Side-chain substitutions in a nanobody directed at quinol monooxygenase YgiN

The site on quinol monooxygenase YgiN poses a mixed chemical problem. A strand with exposed backbone groups runs beside helices, and nonpolar side chains lie among charged ones, so a binder must cover greasy surface without leaving buried polar groups unpartnered. All structures and binding effects described here are computed, and none has been tested experimentally.

Target sequence: MTIPLVAIFVAKPGAEEKLETLFRGAIATTLKEEGCISYQLNRDLDQPRRFVWTEEWESRELLDKHIAAPHITALLTEIPDLVESAEVIPLGKIDGGAA

Starting nanobody sequence: EVQLVESGGGVVQPGGSLRLSCAASGFTISNRILYWYRQAAGIERELIAAIVLGGPIKYVDSVKGRFTISRDNSENTMYLQMNSLRAEDTGLYYCATLGRVRGRGGGRYWGQGTLVTVSS

A model of the two together, with the target as the first chain:
């Protein structure tokens, strides 16, 4: 069963554009990774400093491999200077979704 | 209240081993990005290892193959196993995460640090 994931980052005030640029830089490489079903960067419509990744991965092992990939580890070491909070939440599907 | 407490530091000979602990309270570590930093005298804190979800995501080259970051969600504790220690590993070791601070915006939470001294 595939693994949905939500990652939530709140940018420090004034860091929104720099954070978005950093995040955009990860998209093309990630979409080519084995096991990447979807990889979407979103912005909270009501809280402009909050960015939300919505992702889906074929397996937990492939998700873990993605997290350890060099382009992601480089990104994650820059994050503390740009964000005030971060949460990474792997999920199990219960019900719903379109056919 | 978010709190991180490091322990397990000490004095050890070159080639020896130590296991550091970072006990967290006020949040659950399983969904957080967690970091180990070290600070040698007169130098800025240096990121040395990071972990998220179920496994390590980063080691700097100087510790690869010698240090292992891990966590135990049931103990709400992160660990750093340090093997083959060298004099250059001497310093204060801090754990850190990102999150909101009571009454303020978010920020990096640090523990107080635990001292590792590698000397012959």
């Amino acid at each position: 069963m595939t693994i949905p994931l939500v990652a939530i980052f709140v940018a420090k005030p004034g860091a929104e554009e720099k954070l978005e640029t950093l995040f955009r830089g990860a998209i093309a490489t990630t979409l080519k990774e084995e096991g990447c079903i979807s990889y979407q960067l979103n912005r909270d419509l009501d809280q402009p400093r909050r960015f939300v990744w919505t992702e889906e991965w074929e397996s937990r092992e492939l998700l873990d491999k993605h997290i350890a990939a060099p382009h992601i580890t480089a990104l994650l070491t820059e994050i503390p200077d740009l964000v005030e909070s971060a949460e990474v939440i792997p999920l199990g599907k219960i019900d719903g979704g379109a056919a | 209240e978010v709190q991180l407490v490091e322990s397990g530091g000490g004095v050890v000979q070159p080639g020896g081993s130590l296991r550091l602990s970072c006990a967290a309270s006020g949040f659950t570590i399983s969904n957080r990005i967690l970091y180990w930093y070290r600070q040698a005298a007169g130098i800025e804190r240096e990121l040395i290892a990071a972990i998220v979800l179920g496994g390590p995501i980063k080691y700097v080259d100087s510790v690869k193959g010698r240090f292992t970051i891990s966590r135990d969600n049931s103990e709400n504790t992160m660990y750093l196993q340090m093997n083959s220690l060298r004099a250059e590993d001497t310093g204060l070791y801090y754990c850190a995460t990102l999150g909101r601070v009571r009454g303020r915006g978010g920020g990096r939470y640090w523990g107080q640090g635990t001292l590792v001294t590698v000397s012959s």

Numbering is sequential along each chain and follows no antibody scheme. Initially, the binder's CDR1 meets target Leu76, Pro80, Val88 and Ile89, its CDR2 covers the area around target Ile67, and its CDR3 lies along target Pro80 to Ser85. Each step alters the incumbent, the best binder so far, and is compared with it.

In step 1, the I33L/Y35N variant seems, by prediction, to bind far less strongly than the incumbent. Binder Ile33 had grazed target Phe9 and Val88, while binder Tyr35 hydrogen-bonded to the backbone of target Leu76 and rested against Pro80. The variant cannot be placed reliably, and the two effects cannot be separated.

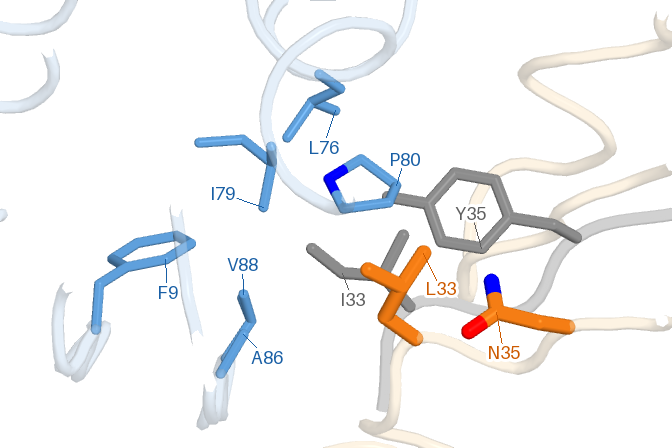
I33L/Y35N near target Phe9, Leu76, Pro80 and Val88, with old side chains gray, new ones orange and target residues blue. Only one of the repeated predictions is pictured each time, with dashes for its possible hydrogen bonds; the text goes by what most predictions agree on, which may be fewer bonds.

Grafting L53I onto the incumbent in step 2 loosens its predicted grip. Binder Leu53 sits against target Ile67, Val88 and Pro90, whereas the isoleucine variant has no dependable binding geometry. The two residues are isomers, which suggests that branching next to the backbone fits poorly here.

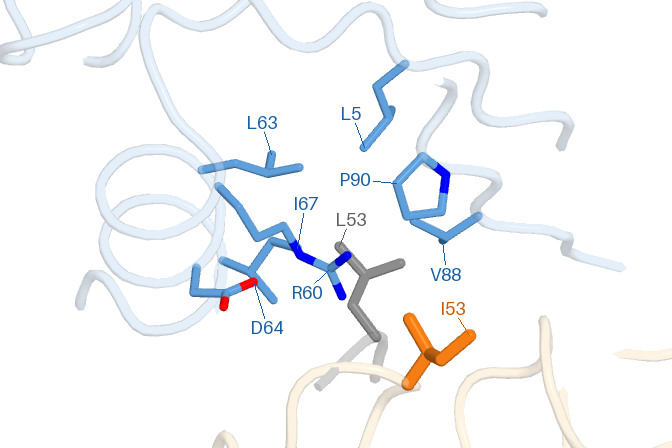
L53I among target Ile67, Val88 and Pro90.

Were the binder to take on G107A/R108W, as in step 3, the expected result would be a large loss of binding. Binder Gly107 pairs backbone to backbone with target Glu84, and binder Arg108 lies on target Pro80 while forming a salt bridge to Asp81. With both replaced, no trustworthy complex emerges.

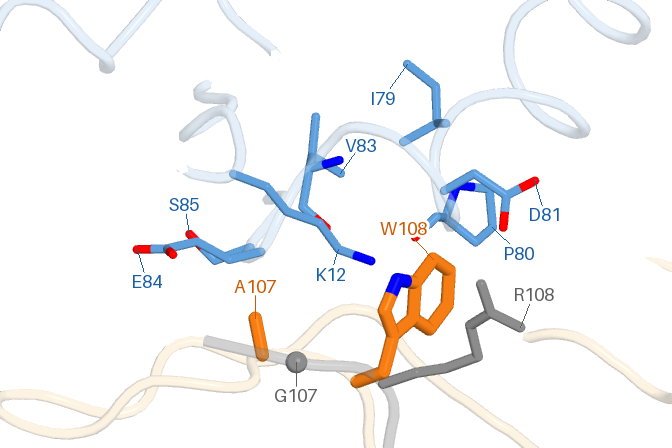
G107A/R108W laid onto the earlier design's pose, near target Pro80, Asp81 and Glu84.

Per the model, R108W alone, in step 4, probably lowers affinity sharply. The binder's placement is again uncertain, so tryptophan suffices for a loss like the preceding one. Its bulky, rigid ring may not fit where the flexible arginine crosses target Pro80.

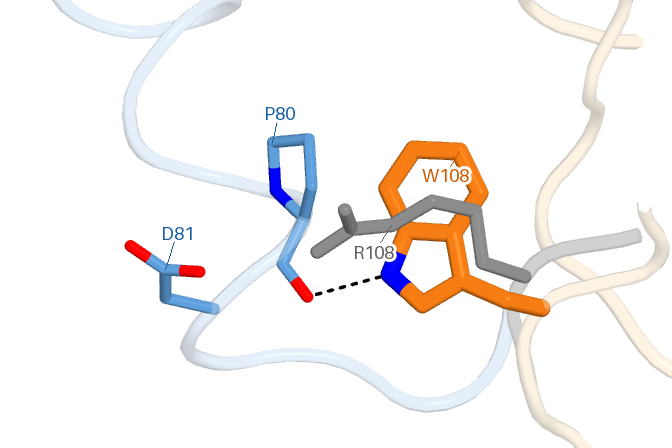
R108W beside target Pro80 and Asp81.

In step 5, the Y35A variant is predicted to bind far less strongly. Alanine can neither reach the backbone of target Leu76 nor cover Pro80 as tyrosine does, which plausibly explains why no reliable arrangement is found. The starting design remains the incumbent.

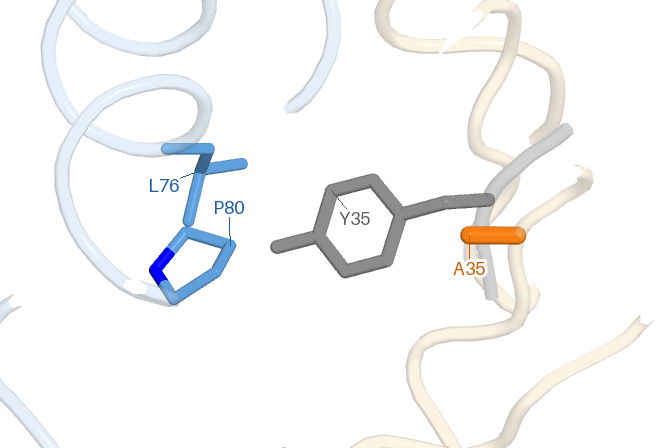
Y35A beside target Leu76 and Pro80.

Adding G54T in step 6 improves the modeled grip, and the variant becomes the incumbent. Binder Gly54 only brushed target Arg60 and Asp64, and threonine only brushes Arg60. These contacts do not explain the gain.

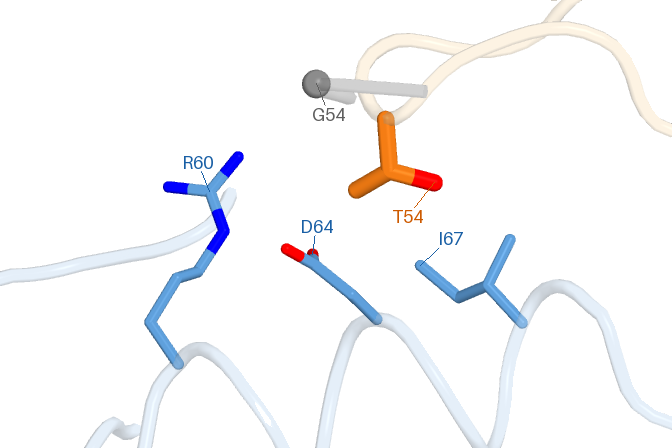
G54T near target Arg60, Asp64 and Ile67.

Were the binder to adopt G106F, as in step 7, a large loss of binding would be expected. Binder Gly106 lies just within reach of target Glu84, and the variant has no well-defined placement. The loop may need glycine's flexibility or lack room for a ring.

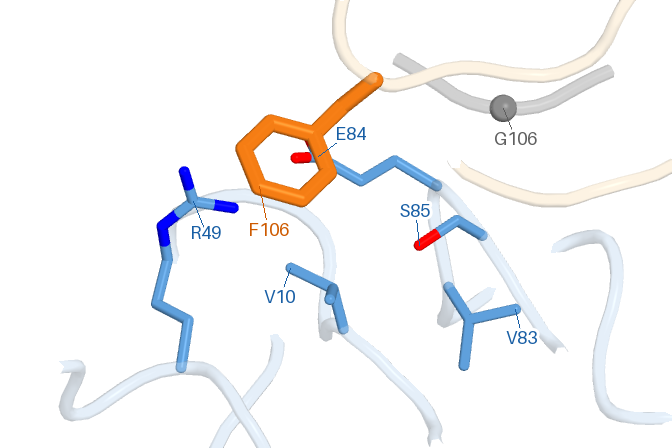
G106F laid onto the earlier design's pose, near target Val10, Arg49 and Glu84.

According to the model, N31Y in step 8 probably lowers affinity greatly. Like asparagine, tyrosine makes a backbone hydrogen bond with target Val88 and leans on Ile89, so the contacts leave the loss unexplained.

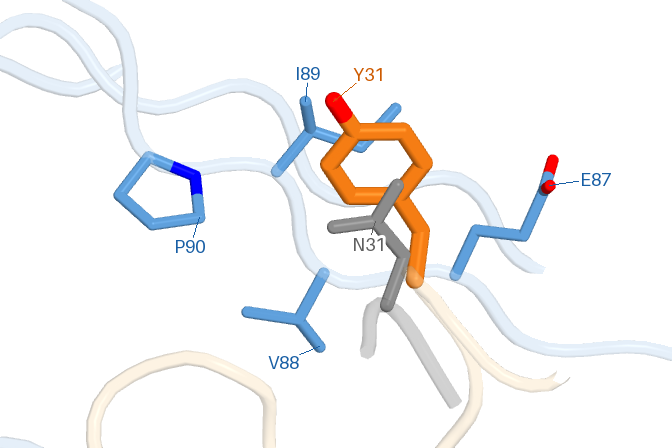
N31Y along target Glu87, Val88, Ile89 and Pro90.

In step 9, the N31H/R100P variant appears in the model to bind more strongly, and both substitutions are carried forward. Binder His31 keeps asparagine's contacts. Binder Arg100, initially paired with target Glu84, has no stable partner in the incumbent, whereas Pro100 makes a backbone hydrogen bond to target Ser85. Neighboring binder Val101 gains packing against target Ile8 and Ser85 and a backbone hydrogen bond to Arg50, although binder Leu98 leaves target Pro80. Proline may hold CDR3 in a useful shape, but neither substitution is tested alone.

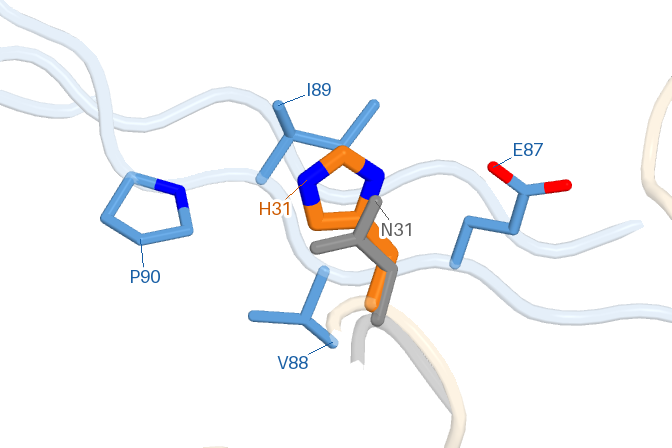
N31H along target Glu87, Val88, Ile89 and Pro90.

Grafting Y35A onto this new incumbent in step 10 greatly loosens its predicted grip. The ring's contact with target Pro80 disappears. Binder Leu98 shifts from target Ser85 to Pro80, while binder Pro100 and Val101 lose their respective contacts with target Ser85 and Ile8. Tyrosine may therefore also help keep CDR3 seated.

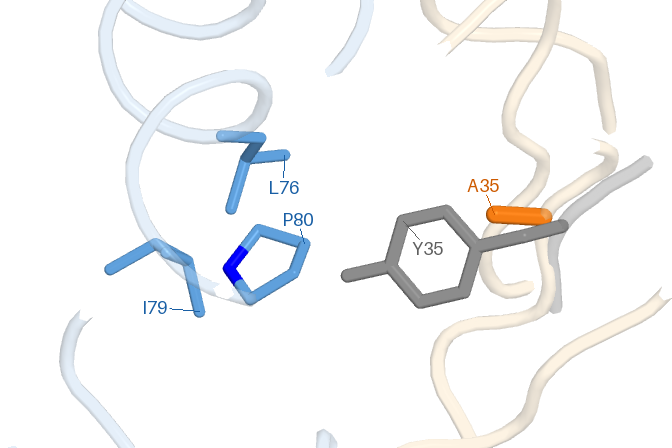
Y35A near target Leu76, Ile79 and Pro80.

With T54D/K58Q, in step 11, the expected result is an improvement in binding, and the pair is kept. Binder Asp54 forms a salt bridge with target Arg60, which threonine merely grazed, while binder Gln58 gives up lysine's faint contact with target Thr77. The new charge pair is a plausible cause, although its effect is not isolated.

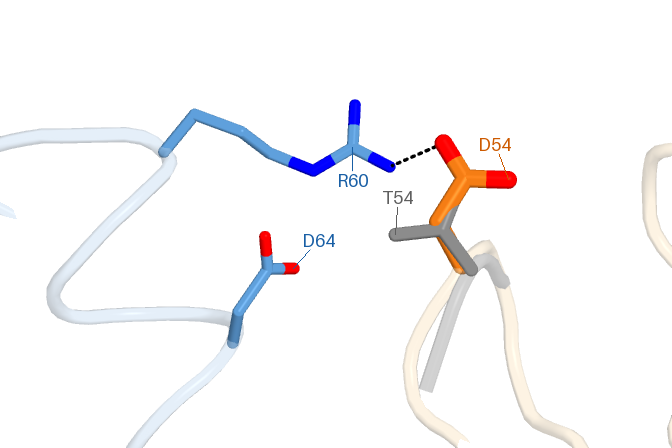
T54D beside target Arg60 and Asp64.

In step 12, the V101S/G106N variant seems, as modeled, to bind less strongly. Binder Val101 had nestled against target Ile8 and Ser85 to Glu87, but the smaller, polar serine makes no lasting contact. Binder Asn106 only skims target Lys12 and Glu84, and binder Gly99, Pro100 and Gly107 lose backbone hydrogen bonds to the target strand. Either substitution could be unseating the loop.

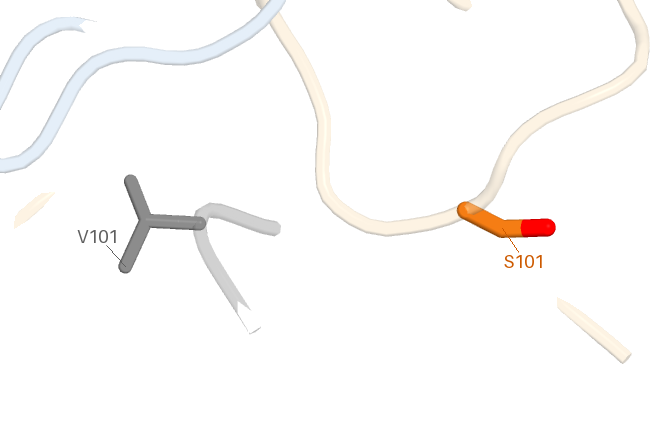
V101S with the old binder laid onto the new pose and no target residue close enough to draw.

Introducing I33E in step 13 severely weakens the computed grip. Binder Ile33 now sits against target Phe9 and Val88, and the glutamate variant cannot be positioned with confidence. Burying a carboxylate on this nonpolar patch would likely strip away its water without supplying a countercharge.

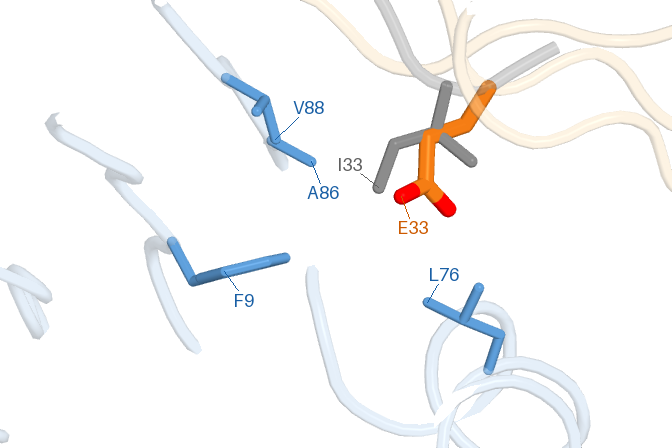
I33E among target Phe9, Leu76, Ala86 and Val88.

Were the binder to take on R32S/G106R, as in step 14, the predicted result would be a loss of binding. Binder Arg32 lightly touched target Ala86 and Glu87, as binder Gly106 did target Glu84 and Ser85, and neither replacement finds a steady partner. Backbone hydrogen bonds from binder Pro100 and Val101 to target Ser85 and Arg50 also vanish, suggesting a disturbed CDR3.

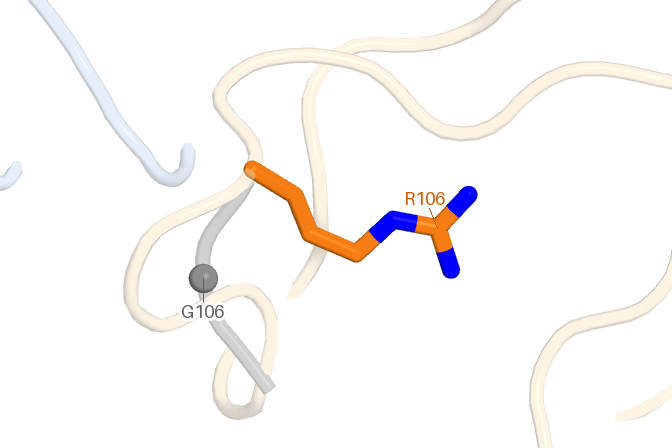
G106R with the old binder laid onto the new pose and no target residue close enough to draw.

Per the model, G55V in step 15 probably boosts affinity, and it joins the incumbent. Glycine had no persistent contact, whereas valine lies against target Asp64, Ile67 and Ala68. The gain likely comes from covering more of this helix with a compact nonpolar side chain.

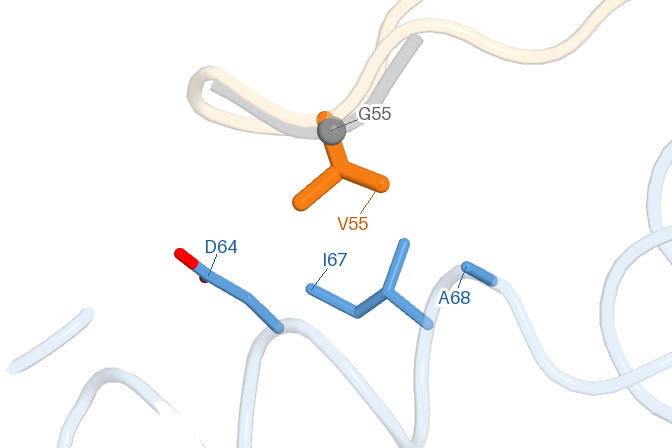
G55V beside target Asp64, Ile67 and Ala68.

In step 16, the H31M/G107N variant is predicted to bind less strongly. Binder Met31 reproduces histidine's contacts with target Glu87 to Ile89, but binder Asn107 loses glycine's backbone bond to target Glu84. Binder Gly99 and Val101 also shed contacts. The pattern points toward position 107 without excluding a cost from methionine.

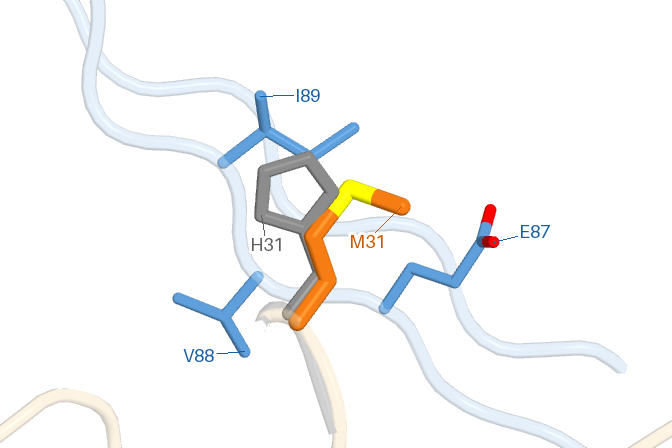
H31M along target Glu87, Val88 and Ile89.

Grafting R108L onto the incumbent in step 17 leaves its predicted grip about unchanged, so arginine stays. Leucine still covers target Pro80 but gives up the hydrogen bond to its backbone and the salt bridge to target Asp81, and some contacts with target Ser85 and Glu87 lapse. Removing a positive charge near target Lys12 may compensate, as may new packing of binder Leu98 on target Ala86.

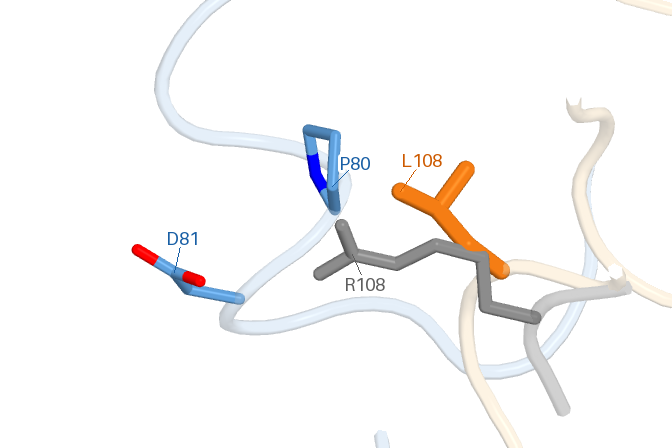
R108L beside target Pro80 and Asp81.

Were the binder to adopt L53F, as in step 18, essentially no change in binding would be expected, and leucine is retained. Phenylalanine keeps leucine's contacts and also reaches target Leu5 and Leu63. However, binder Val52 leaves target Leu76 and binder Asp54 loses its salt bridge to target Arg60, so gains and losses may cancel.

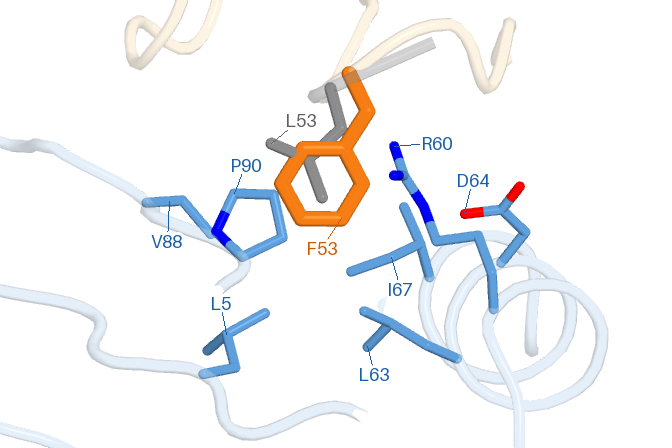
L53F among target Leu5, Arg60, Leu63, Ile67, Val88 and Pro90.

The best design overall is that of step 15. It differs from the start by N31H/G54D/G55V/K58Q/R100P and is predicted to bind far more strongly, through a confidently modeled interface.

Final nanobody sequence: EVQLVESGGGVVQPGGSLRLSCAASGFTISHRILYWYRQAAGIERELIAAIVLDVPIQYVDSVKGRFTISRDNSENTMYLQMNSLRAEDTGLYYCATLGPVRGRGGGRYWGQGTLVTVSS

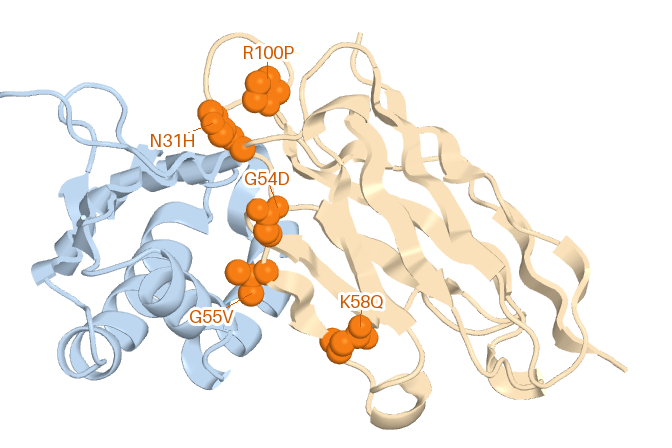
The whole final complex, with the target pale blue, the binder pale orange and side chains that differ from the start as orange spheres.

The predictions favor a binder that combines nonpolar packing with backbone pairing along the target strand from Glu84 to Val88. The packing calls for binder Tyr35 over target Pro80, a hydrophobic residue such as Ile33 against target Phe9 and Val88, and, around target Ile67, leucine or phenylalanine at binder position 53 with valine at 55. The pairing runs through binder His31, Gly99, Pro100 and Gly107, with Val101 packed alongside. Binder Asp54 complements target Arg60, although its benefit, like those of binder His31 and Pro100, is seen only in a double substitution. Binder position 108 accepts arginine or leucine, both of which cover target Pro80.

In the binder, the predictions disfavor removing the ring at 35, burying an acid at 33, and placing isoleucine at 53, tyrosine at 31 or tryptophan at 108. Gly106 and Gly107 are best left alone, as every variant replacing either fares worse, though only G106F is tested singly.